The binder covers a patch of a DUF1330 domain-containing protein where a helical stretch runs beside a strand and neighbouring loops. The middle of the patch is hydrophobic, and its rim offers a lysine, a glutamate, an arginine and the exposed backbone of two glycines.

Target sequence: MSKGYWVVAYRSISDPAKSAAYVKLAVPVVEKAKGRFLTLGGQVVAHEAGVAERTVVIEFDSFELAVATHDSEDYQKALTVLGDGADRDFRIVEGAD

Starting nanobody: EVQLVESGGGVVQPGRSLRLSCAASGFISFILISSWVRQAPGKGLEWIGDIFGPADISYNPSLKSLVTISRDDSTNTLYLQMNSLRAEDTAIYYCAKLVLVNGKFKELWGKGTLVTVSS

Structure prediction before any mutation:
């Protein structure tokens, strides 16, 4: 079964308080789905159209689980808290395995 | 159980600087976010800033020029440097952390340290 990945590349954080509140709600959802943070607040180097902003990569046991976690009621509530506080390129991608 | 303990509060004169510390009393295997929050008399909680992961720091824009957040990873100590203190900076200052303890994420809060800015 191929892994699933959240690749969340931020373009900007216009409301850091909303972003922080979102993280506090989102982390338990990721934990419940047994997601694993592969990157978290580390250095970012950008090329081409990339933006050197927060970039979070989370691994899930399957692509289906990664999609279901995003679509879950509790994650959608966290997104409501985030609102327009950040502009993100959010991709869910199937692993090569 | 793991507790957060703030220190460094006290009475200071306007215009002075103060550094607050926040230390954990036990083992924490992973710290996701570390935060400073304050509550002035008669007011709600005001977010000061946080560290996401090891180095990604964000500040409340209204306080950005007055404060610096840092962390010593070897001791799990979080710092808040405050400069040019004003009377309106009088508050109880709390640290909070979202951490992994015994396989579960928990939100930990300290009991706070009082800072009084007064002549």
């Amino acid at each position: 079964m191929s892994k699933g990945y959240w690749v969340v590349a931020y373009r900007s954080i216009s409301d850091p308080a909303k972003s922080a509140a979102y993280v506090k709600l989102a982390v338990p959802v990721v934990e419940k789905a047994k997601g694993r943070f592969l990157t978290l607040g580390g250095q970012v180097v950008a090329h081409e159209a990339g933006v050197a902003e927060r970039t979070v990569v989370i691994e899930f046991d399957s692509f289906e689980l990664a999609v279901a976690t995003h679509d879950s009621e509790d994650y959608q509530k966290a997104l409501t808290v985030l609102g327009d506080g950040a502009d993100r390129d959010f991709r869910i991608v199937e692993g090569a395995d | 159980e793991v507790q957060l303990v703030e220190s460094g509060g006290g009475v200071v004169q306007p215009g002075r600087s103060l550094r607050l510390s926040c230390a954990a009393s036990g083992f924490i295997s992973f710290i996701l976010i570390s935060s400073w929050v304050r509550q002035a008399p008669g007011k709600g909680l005001e977010w000061i800033g946080d560290i996401f992961g090891p180095a990604d720091i964000s500040y409340n824009p209204s306080l950005k020029s007055l404060v610096t957040i840092s962390r010593d990873d070897s001791t799990n100590t979080l710092y808040l440097q405050m400069n040019s203190l004003r009377a309106e900076d009088t508050a109880i200052y709390y640290c909070a952390k979202l951490v992994l303890v015994n396989g579960k994420f928990k939100e930990l809060w300290g009991k706070g340290t009082l800072v009084t800015v007064s002549s």

Every structure and outcome here is computed, and none has been checked by experiment. Numbering is sequential along each chain and follows no antibody scheme.

At the start, the binder's Phe30, Leu32, Phe52, Leu98 and Phe105 cover the area around target Val27 and Leu40. Binder Asp56 and Glu107 form salt bridges with target Arg54 and Lys24, respectively, and framework Trp47 rests on target Pro16 and Ala17.

Trial 1 makes the swaps D56N in CDR2 and K104V in CDR3, and the variant's predicted grip loosens sharply. No reliable pose emerges. Lys104 only grazes target Glu31, so the likelier cause is that neutral asparagine cannot keep the salt bridge to target Arg54.

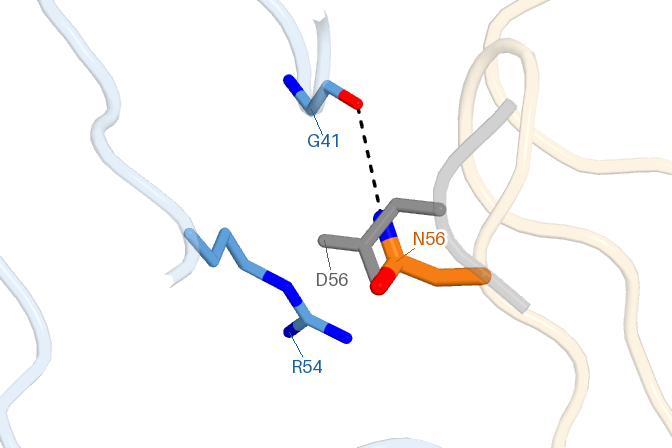
D56N is shown with the old side chain in gray, the new one in orange and target Gly41 and Arg54 in blue. Dashes in these pictures mark polar contacts in a single prediction; the text counts only contacts that most of the models share.

Should F52Y and D56K be made, as in trial 2, recognition is expected to deteriorate severely. The variant has no dependable pose. Plausibly, lysine repels target Arg54, while tyrosine brings a hydroxyl into the largely hydrophobic site that Phe52 occupies among target Val23, Leu40 and Val56.

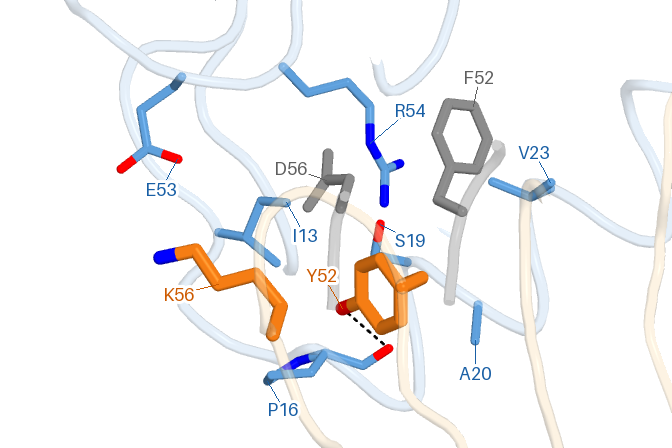
F52Y and D56K appear with target residues including Ala20, Val23 and Arg54.

In trial 3, grafting A55E and S58V onto the running best loosens its modelled grip. Both CDR2 positions begin at the margin of the interface. Glu55 finds no steady partner, while Val58 settles on target Pro16 and Ala17. The pose shifts and binder Trp47 loses those same residues, suggesting that valine displaces a useful contact.

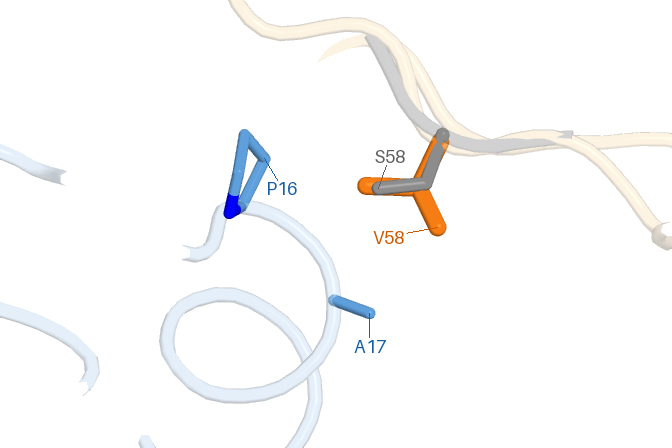
S58V is shown by target Pro16 and Ala17, with the old binder laid onto the new pose.

Trial 4 pairs F52T with L98I, and the computed grip weakens greatly. The binder can no longer be placed with confidence. Small, polar threonine probably cannot replace the ring against target Val23 and Leu40, though isoleucine may also disturb the CDR3 contact with target Val27.

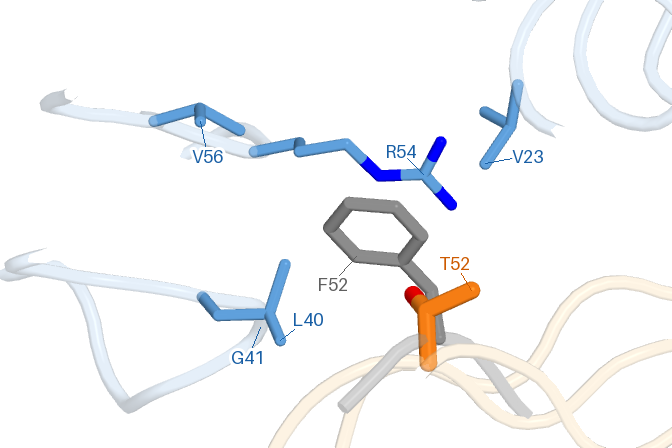
F52T is laid onto the earlier pose, among target Val23, Leu40, Gly41, Arg54 and Val56.

With S58A and E107D in trial 5, recognition is predicted to deteriorate. The shorter Asp107 keeps the salt bridge to target Lys24 but no longer lies against that residue. Ala58 makes no steady contact, and binder Phe52 loses target Val56, so thinner packing may explain the decline.

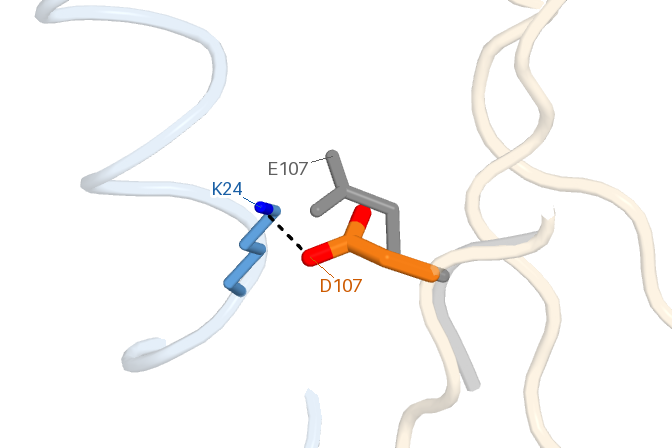
E107D faces target Lys24, with the old binder laid onto the new pose.

Adding L32I and D50V in trial 6 leaves the predicted grip about the same. In CDR1, Ile32 covers target Val27 and Leu40 as leucine does, and Val50, like the aspartate, only brushes target Ala20. Binder Phe105 trades target Val27 and Glu31 for Pro28.

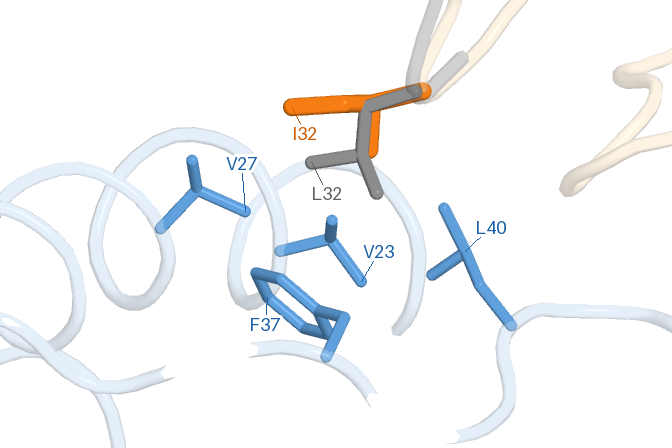
L32I sits beside target Val23, Val27, Phe37 and Leu40.

Trial 7 combines F52L and L98F, and the modelled grip tightens greatly. Leu52 touches less than phenylalanine does but keeps target Leu40 and Arg54. Position 98 moves from target Val27 to Lys24 and Pro28, where a ring can lie along their hydrocarbon portions. Binder Ile33 also reaches target Lys24, and binder Asp56 gains a backbone hydrogen bond with target Gly41. The redistributed bulk may seat the loops better, although neither swap is isolated. Both are carried forward.

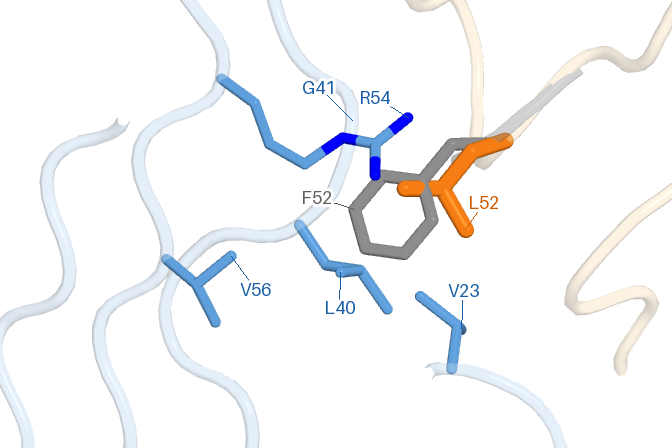
F52L is shown among target Val23, Leu40, Gly41, Arg54 and Val56.

Should G53A and F105R follow, as in trial 8, predicted recognition deteriorates sharply. Arg105 keeps the ring's partners and adds a salt bridge to target Glu31, but the pose shifts, taking binder Leu32 off target Val27 and binder Leu52 off target Leu40. Ala53 loses glycine's faint contact with the target loop. Either swap could cause the move.

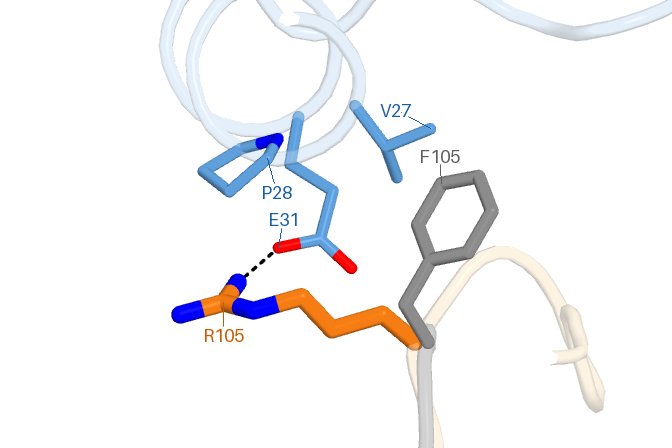
F105R appears by target Val27, Pro28 and Glu31, with the old binder laid onto the new pose.

In trial 9, grafting S58W and F98Q onto the running best greatly loosens its computed grip. Trp58 reaches target Ala20, but Gln98 gives up target Lys24 and scarcely meets Pro28. The binder also loses the Glu107 salt bridge and the Asp56 backbone bond, which the new tryptophan contact apparently cannot offset.

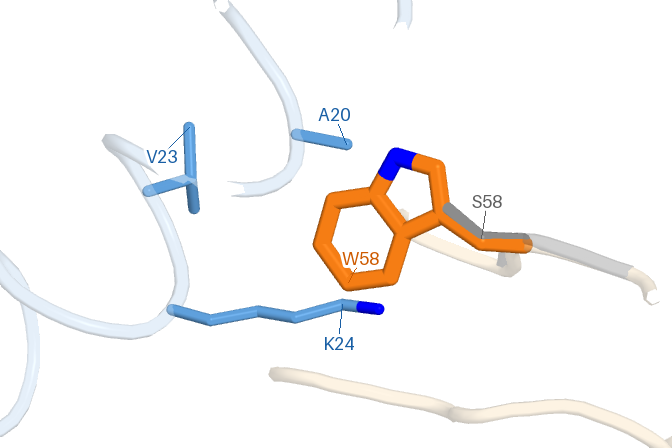
S58W is shown near target Ala20, Val23 and Lys24, with the old binder laid onto the new pose.

The grip of the S58V and F105K variant, trial 10, is predicted to loosen severely. Val58 meets target Pro16, but Lys105 retains only target Pro28, leaving Val27 and Glu31. CDR2 also loses contacts with target Leu40 and Gly41. A nearby glutamate seems insufficient reason to replace this ring with a positive charge.

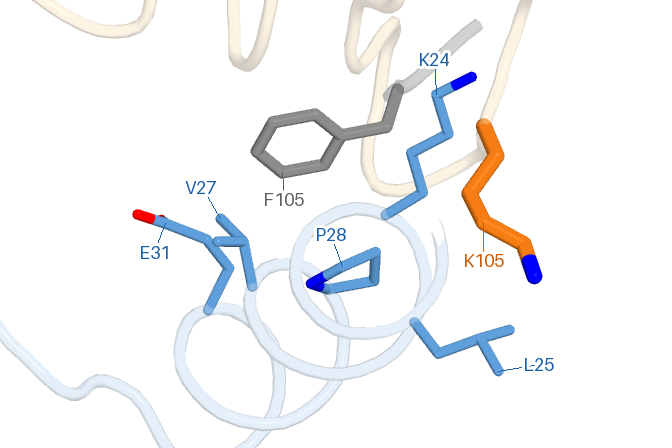
F105K lies beside target Lys24, Val27, Pro28 and Glu31.

With P54R and F98E in trial 11, recognition is expected to improve. Where proline rests on target Gly41, the binder's new Arg54 makes a backbone hydrogen bond with target Leu40, perhaps because removing proline frees the backbone and supplies an amide hydrogen. Glu98 stays against target Lys24 but leaves Pro28, and binder Leu32 extends to target Glu31 and Phe37. Although the binder's Glu107 salt bridge and Asp56 backbone bond disappear, both swaps join the running best.

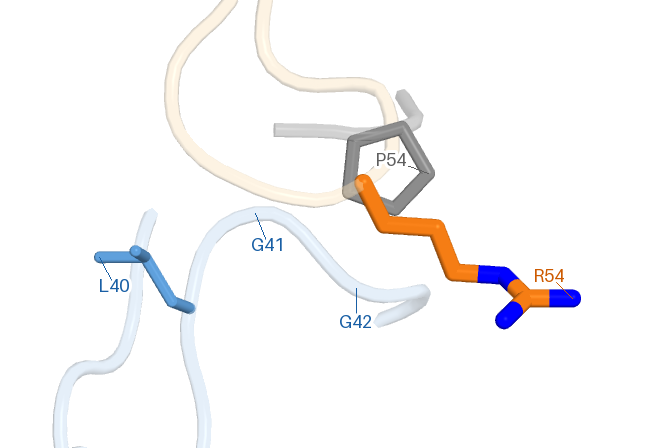
P54R is shown along target Leu40, Gly41 and Gly42.

Introducing A55S and E98F in trial 12 leaves the modelled grip essentially unchanged. Ser55 keeps alanine's backbone bond to target Gly41 and adds a side-chain hydrogen bond to it. Phe98 lies against target Lys24 as glutamate does. Unless the swaps offset each other, position 98 does not appear to need a charge. Neither is kept.

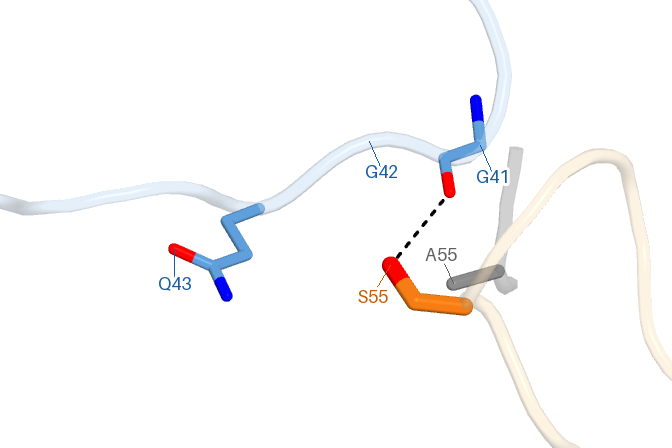
A55S appears beside target Gly41, Gly42 and Gln43.

Trial 13 makes L32F and F105P, and the predicted grip loosens. Leu32 touches target Val27, Glu31, Phe37 and Leu40, whereas Phe32 here holds only Val27. Pro105 loses target Pro28 and Glu31, and the salt bridge that binder Asp50 by now makes with target Lys24 breaks. Proline may reshape CDR3 as well as removing a broad side chain.

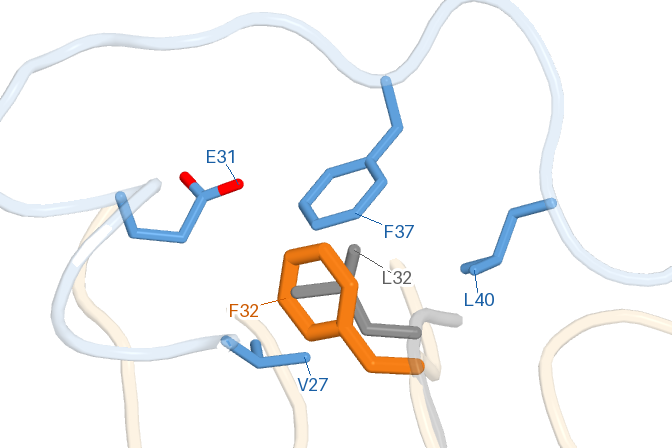
L32F is shown with target Val27, Glu31, Phe37 and Leu40.

Should L32F be paired with A55R, as in trial 14, computed recognition improves. Phe32 now keeps all of leucine's partners, including the aromatic target Phe37. Arg55 preserves the backbone bond to target Gly41 and also lies against Gly42, while framework Pro61 meets target Pro16. The contrast points to F105P as the liability in trial 13, without showing which swap helps here. Both are carried forward.

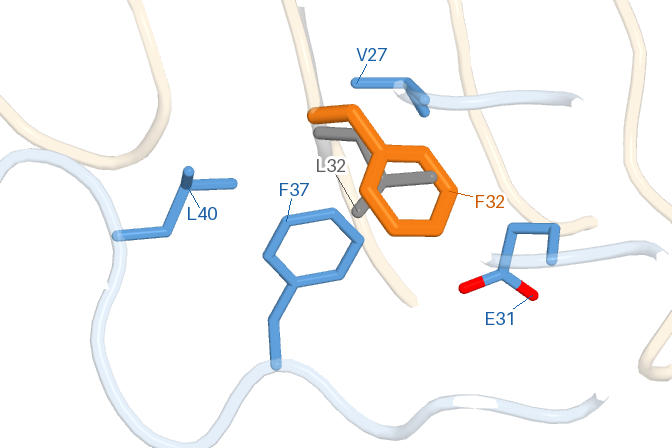
L32F faces target Val27, Glu31, Phe37 and Leu40.

In trial 15, grafting R55Q and D56L onto the running best loosens its predicted grip. Gln55 only skims the target loop and loses the backbone bond to Gly41. Leu56 touches target Arg54 but cannot pair with its charge, and binder Asp50 loses its bridge to target Lys24. Nonpolar contact seems a poor substitute at this rim.

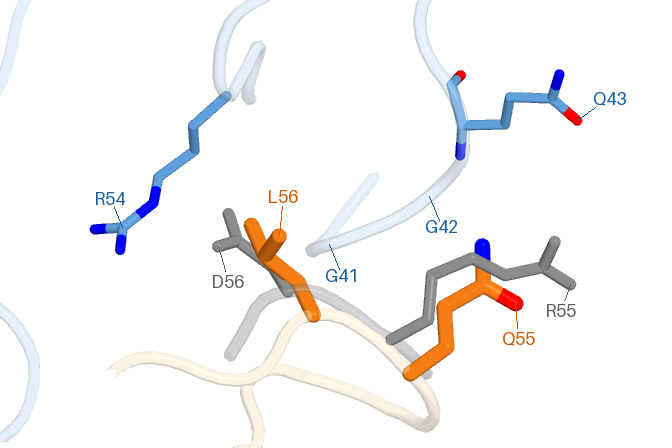
D56L and R55Q are shown with target Gly41, Gly42, Gln43 and Arg54.

The modelled grip of the F32I and R55S variant, trial 16, loosens sharply. Ile32 keeps target Val27 and Leu40 but misses Glu31 and Phe37. Ser55 bonds to target Gly41 but leaves Gly42, and binder Ile33 and Asp50 both lose target Lys24. Isoleucine and serine are tolerated in trials 6 and 12, so the cost probably reflects the larger residues they now replace.

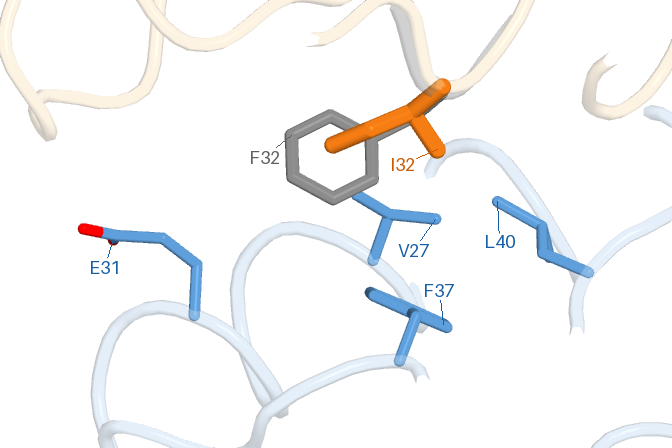
F32I sits among target Val27, Glu31, Phe37 and Leu40.

With I31E and L52N in trial 17, recognition is predicted to deteriorate greatly. No trustworthy pose remains. Ile31 has no steady contact to lose, so suspicion falls on polar asparagine replacing leucine against target Leu40, though the new CDR1 charge may contribute.

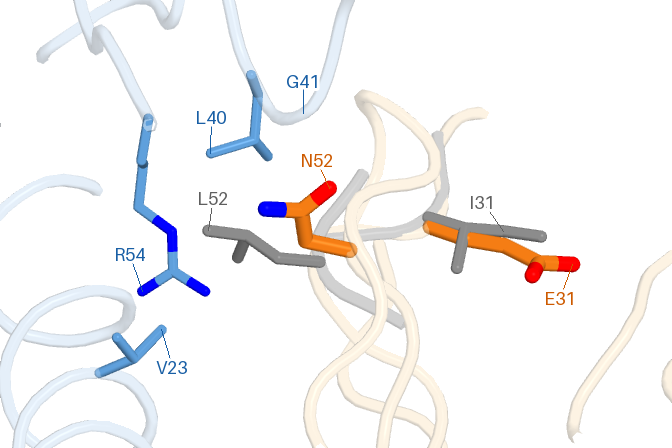
L52N and I31E are laid onto the earlier pose, by target Val23, Leu40, Gly41 and Arg54.

Adding L52W and D56E in trial 18 greatly loosens the computed grip. Trp52 spreads onto target Val23, Val27 and Phe37, while Glu56 keeps the salt bridge and adds a backbone bond to target Gly41. Those contacts do not explain the drop. Crowding might, since binder Phe32 loses target Leu40 and binder Asp50 loses target Lys24.

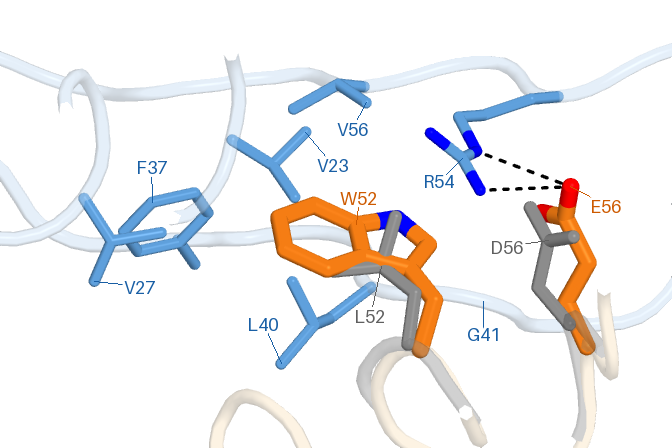
L52W and D56E appear with target residues including Val23, Phe37, Leu40 and Arg54.

Trial 19 makes R55M and F105I, and the predicted grip loosens. Met55 keeps arginine's contacts and adds target Gln43, while Ile105 meets target Val27, Pro28 and Glu31 just as the ring does. The contacts leave this loss unexplained.

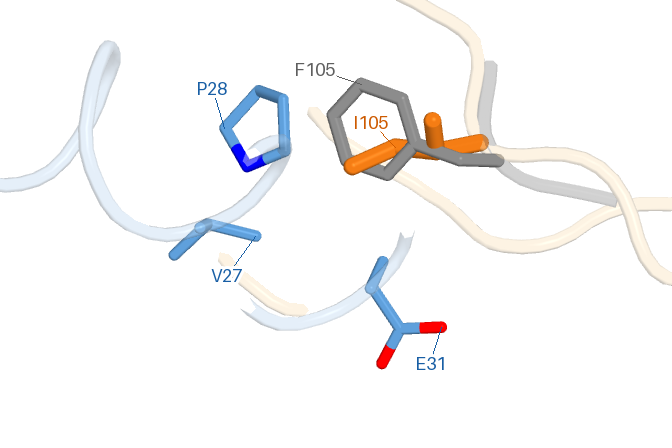
F105I is shown against target Val27, Pro28 and Glu31.

The best design overall comes from trial 14 and differs from the start by L32F, F52L, P54R, A55R and L98E. Its interface is modelled with confidence, and it is predicted to bind far better than the starting nanobody.

Final sequence: EVQLVESGGGVVQPGRSLRLSCAASGFISFIFISSWVRQAPGKGLEWIGDILGRRDISYNPSLKSLVTISRDDSTNTLYLQMNSLRAEDTAIYYCAKEVLVNGKFKELWGKGTLVTVSS

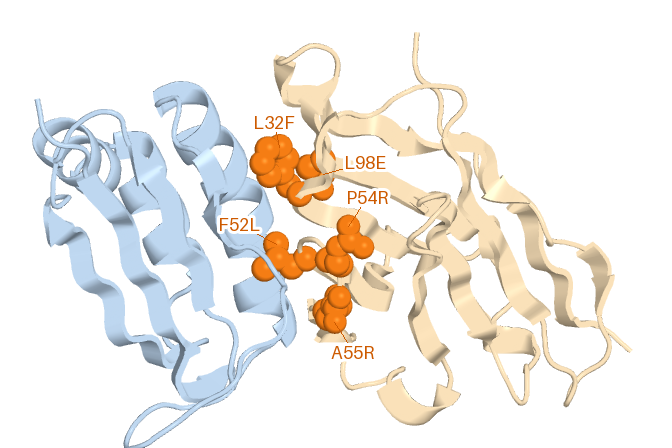
The whole final complex shows the target in pale blue, the binder in pale orange and the side chains that differ from the start as orange spheres.

The predictions favor a binder that covers the target's hydrophobic centre with well-sized nonpolar side chains: Phe32 over target Val27, Phe37 and Leu40, Phe105 along target Val27, Pro28 and Glu31, and a moderately sized Leu52 beside target Leu40. At the rim, they favor Asp56 paired with target Arg54, Asp50 and Ile33 at target Lys24, and Trp47 undisturbed on target Pro16 and Ala17. CDR2 does best with its backbone bonded to the target's glycine loop and with arginines at binder positions 54 and 55, while position 98 accepts either glutamate or phenylalanine.

Because the swaps come in pairs, the warnings are inferences. The predictions disfavor polar or oversized residues at binder position 52, removing or reversing the charge at 56, and replacing Ser58 or Phe105. They also disfavor extra contacts that push existing ones out of place.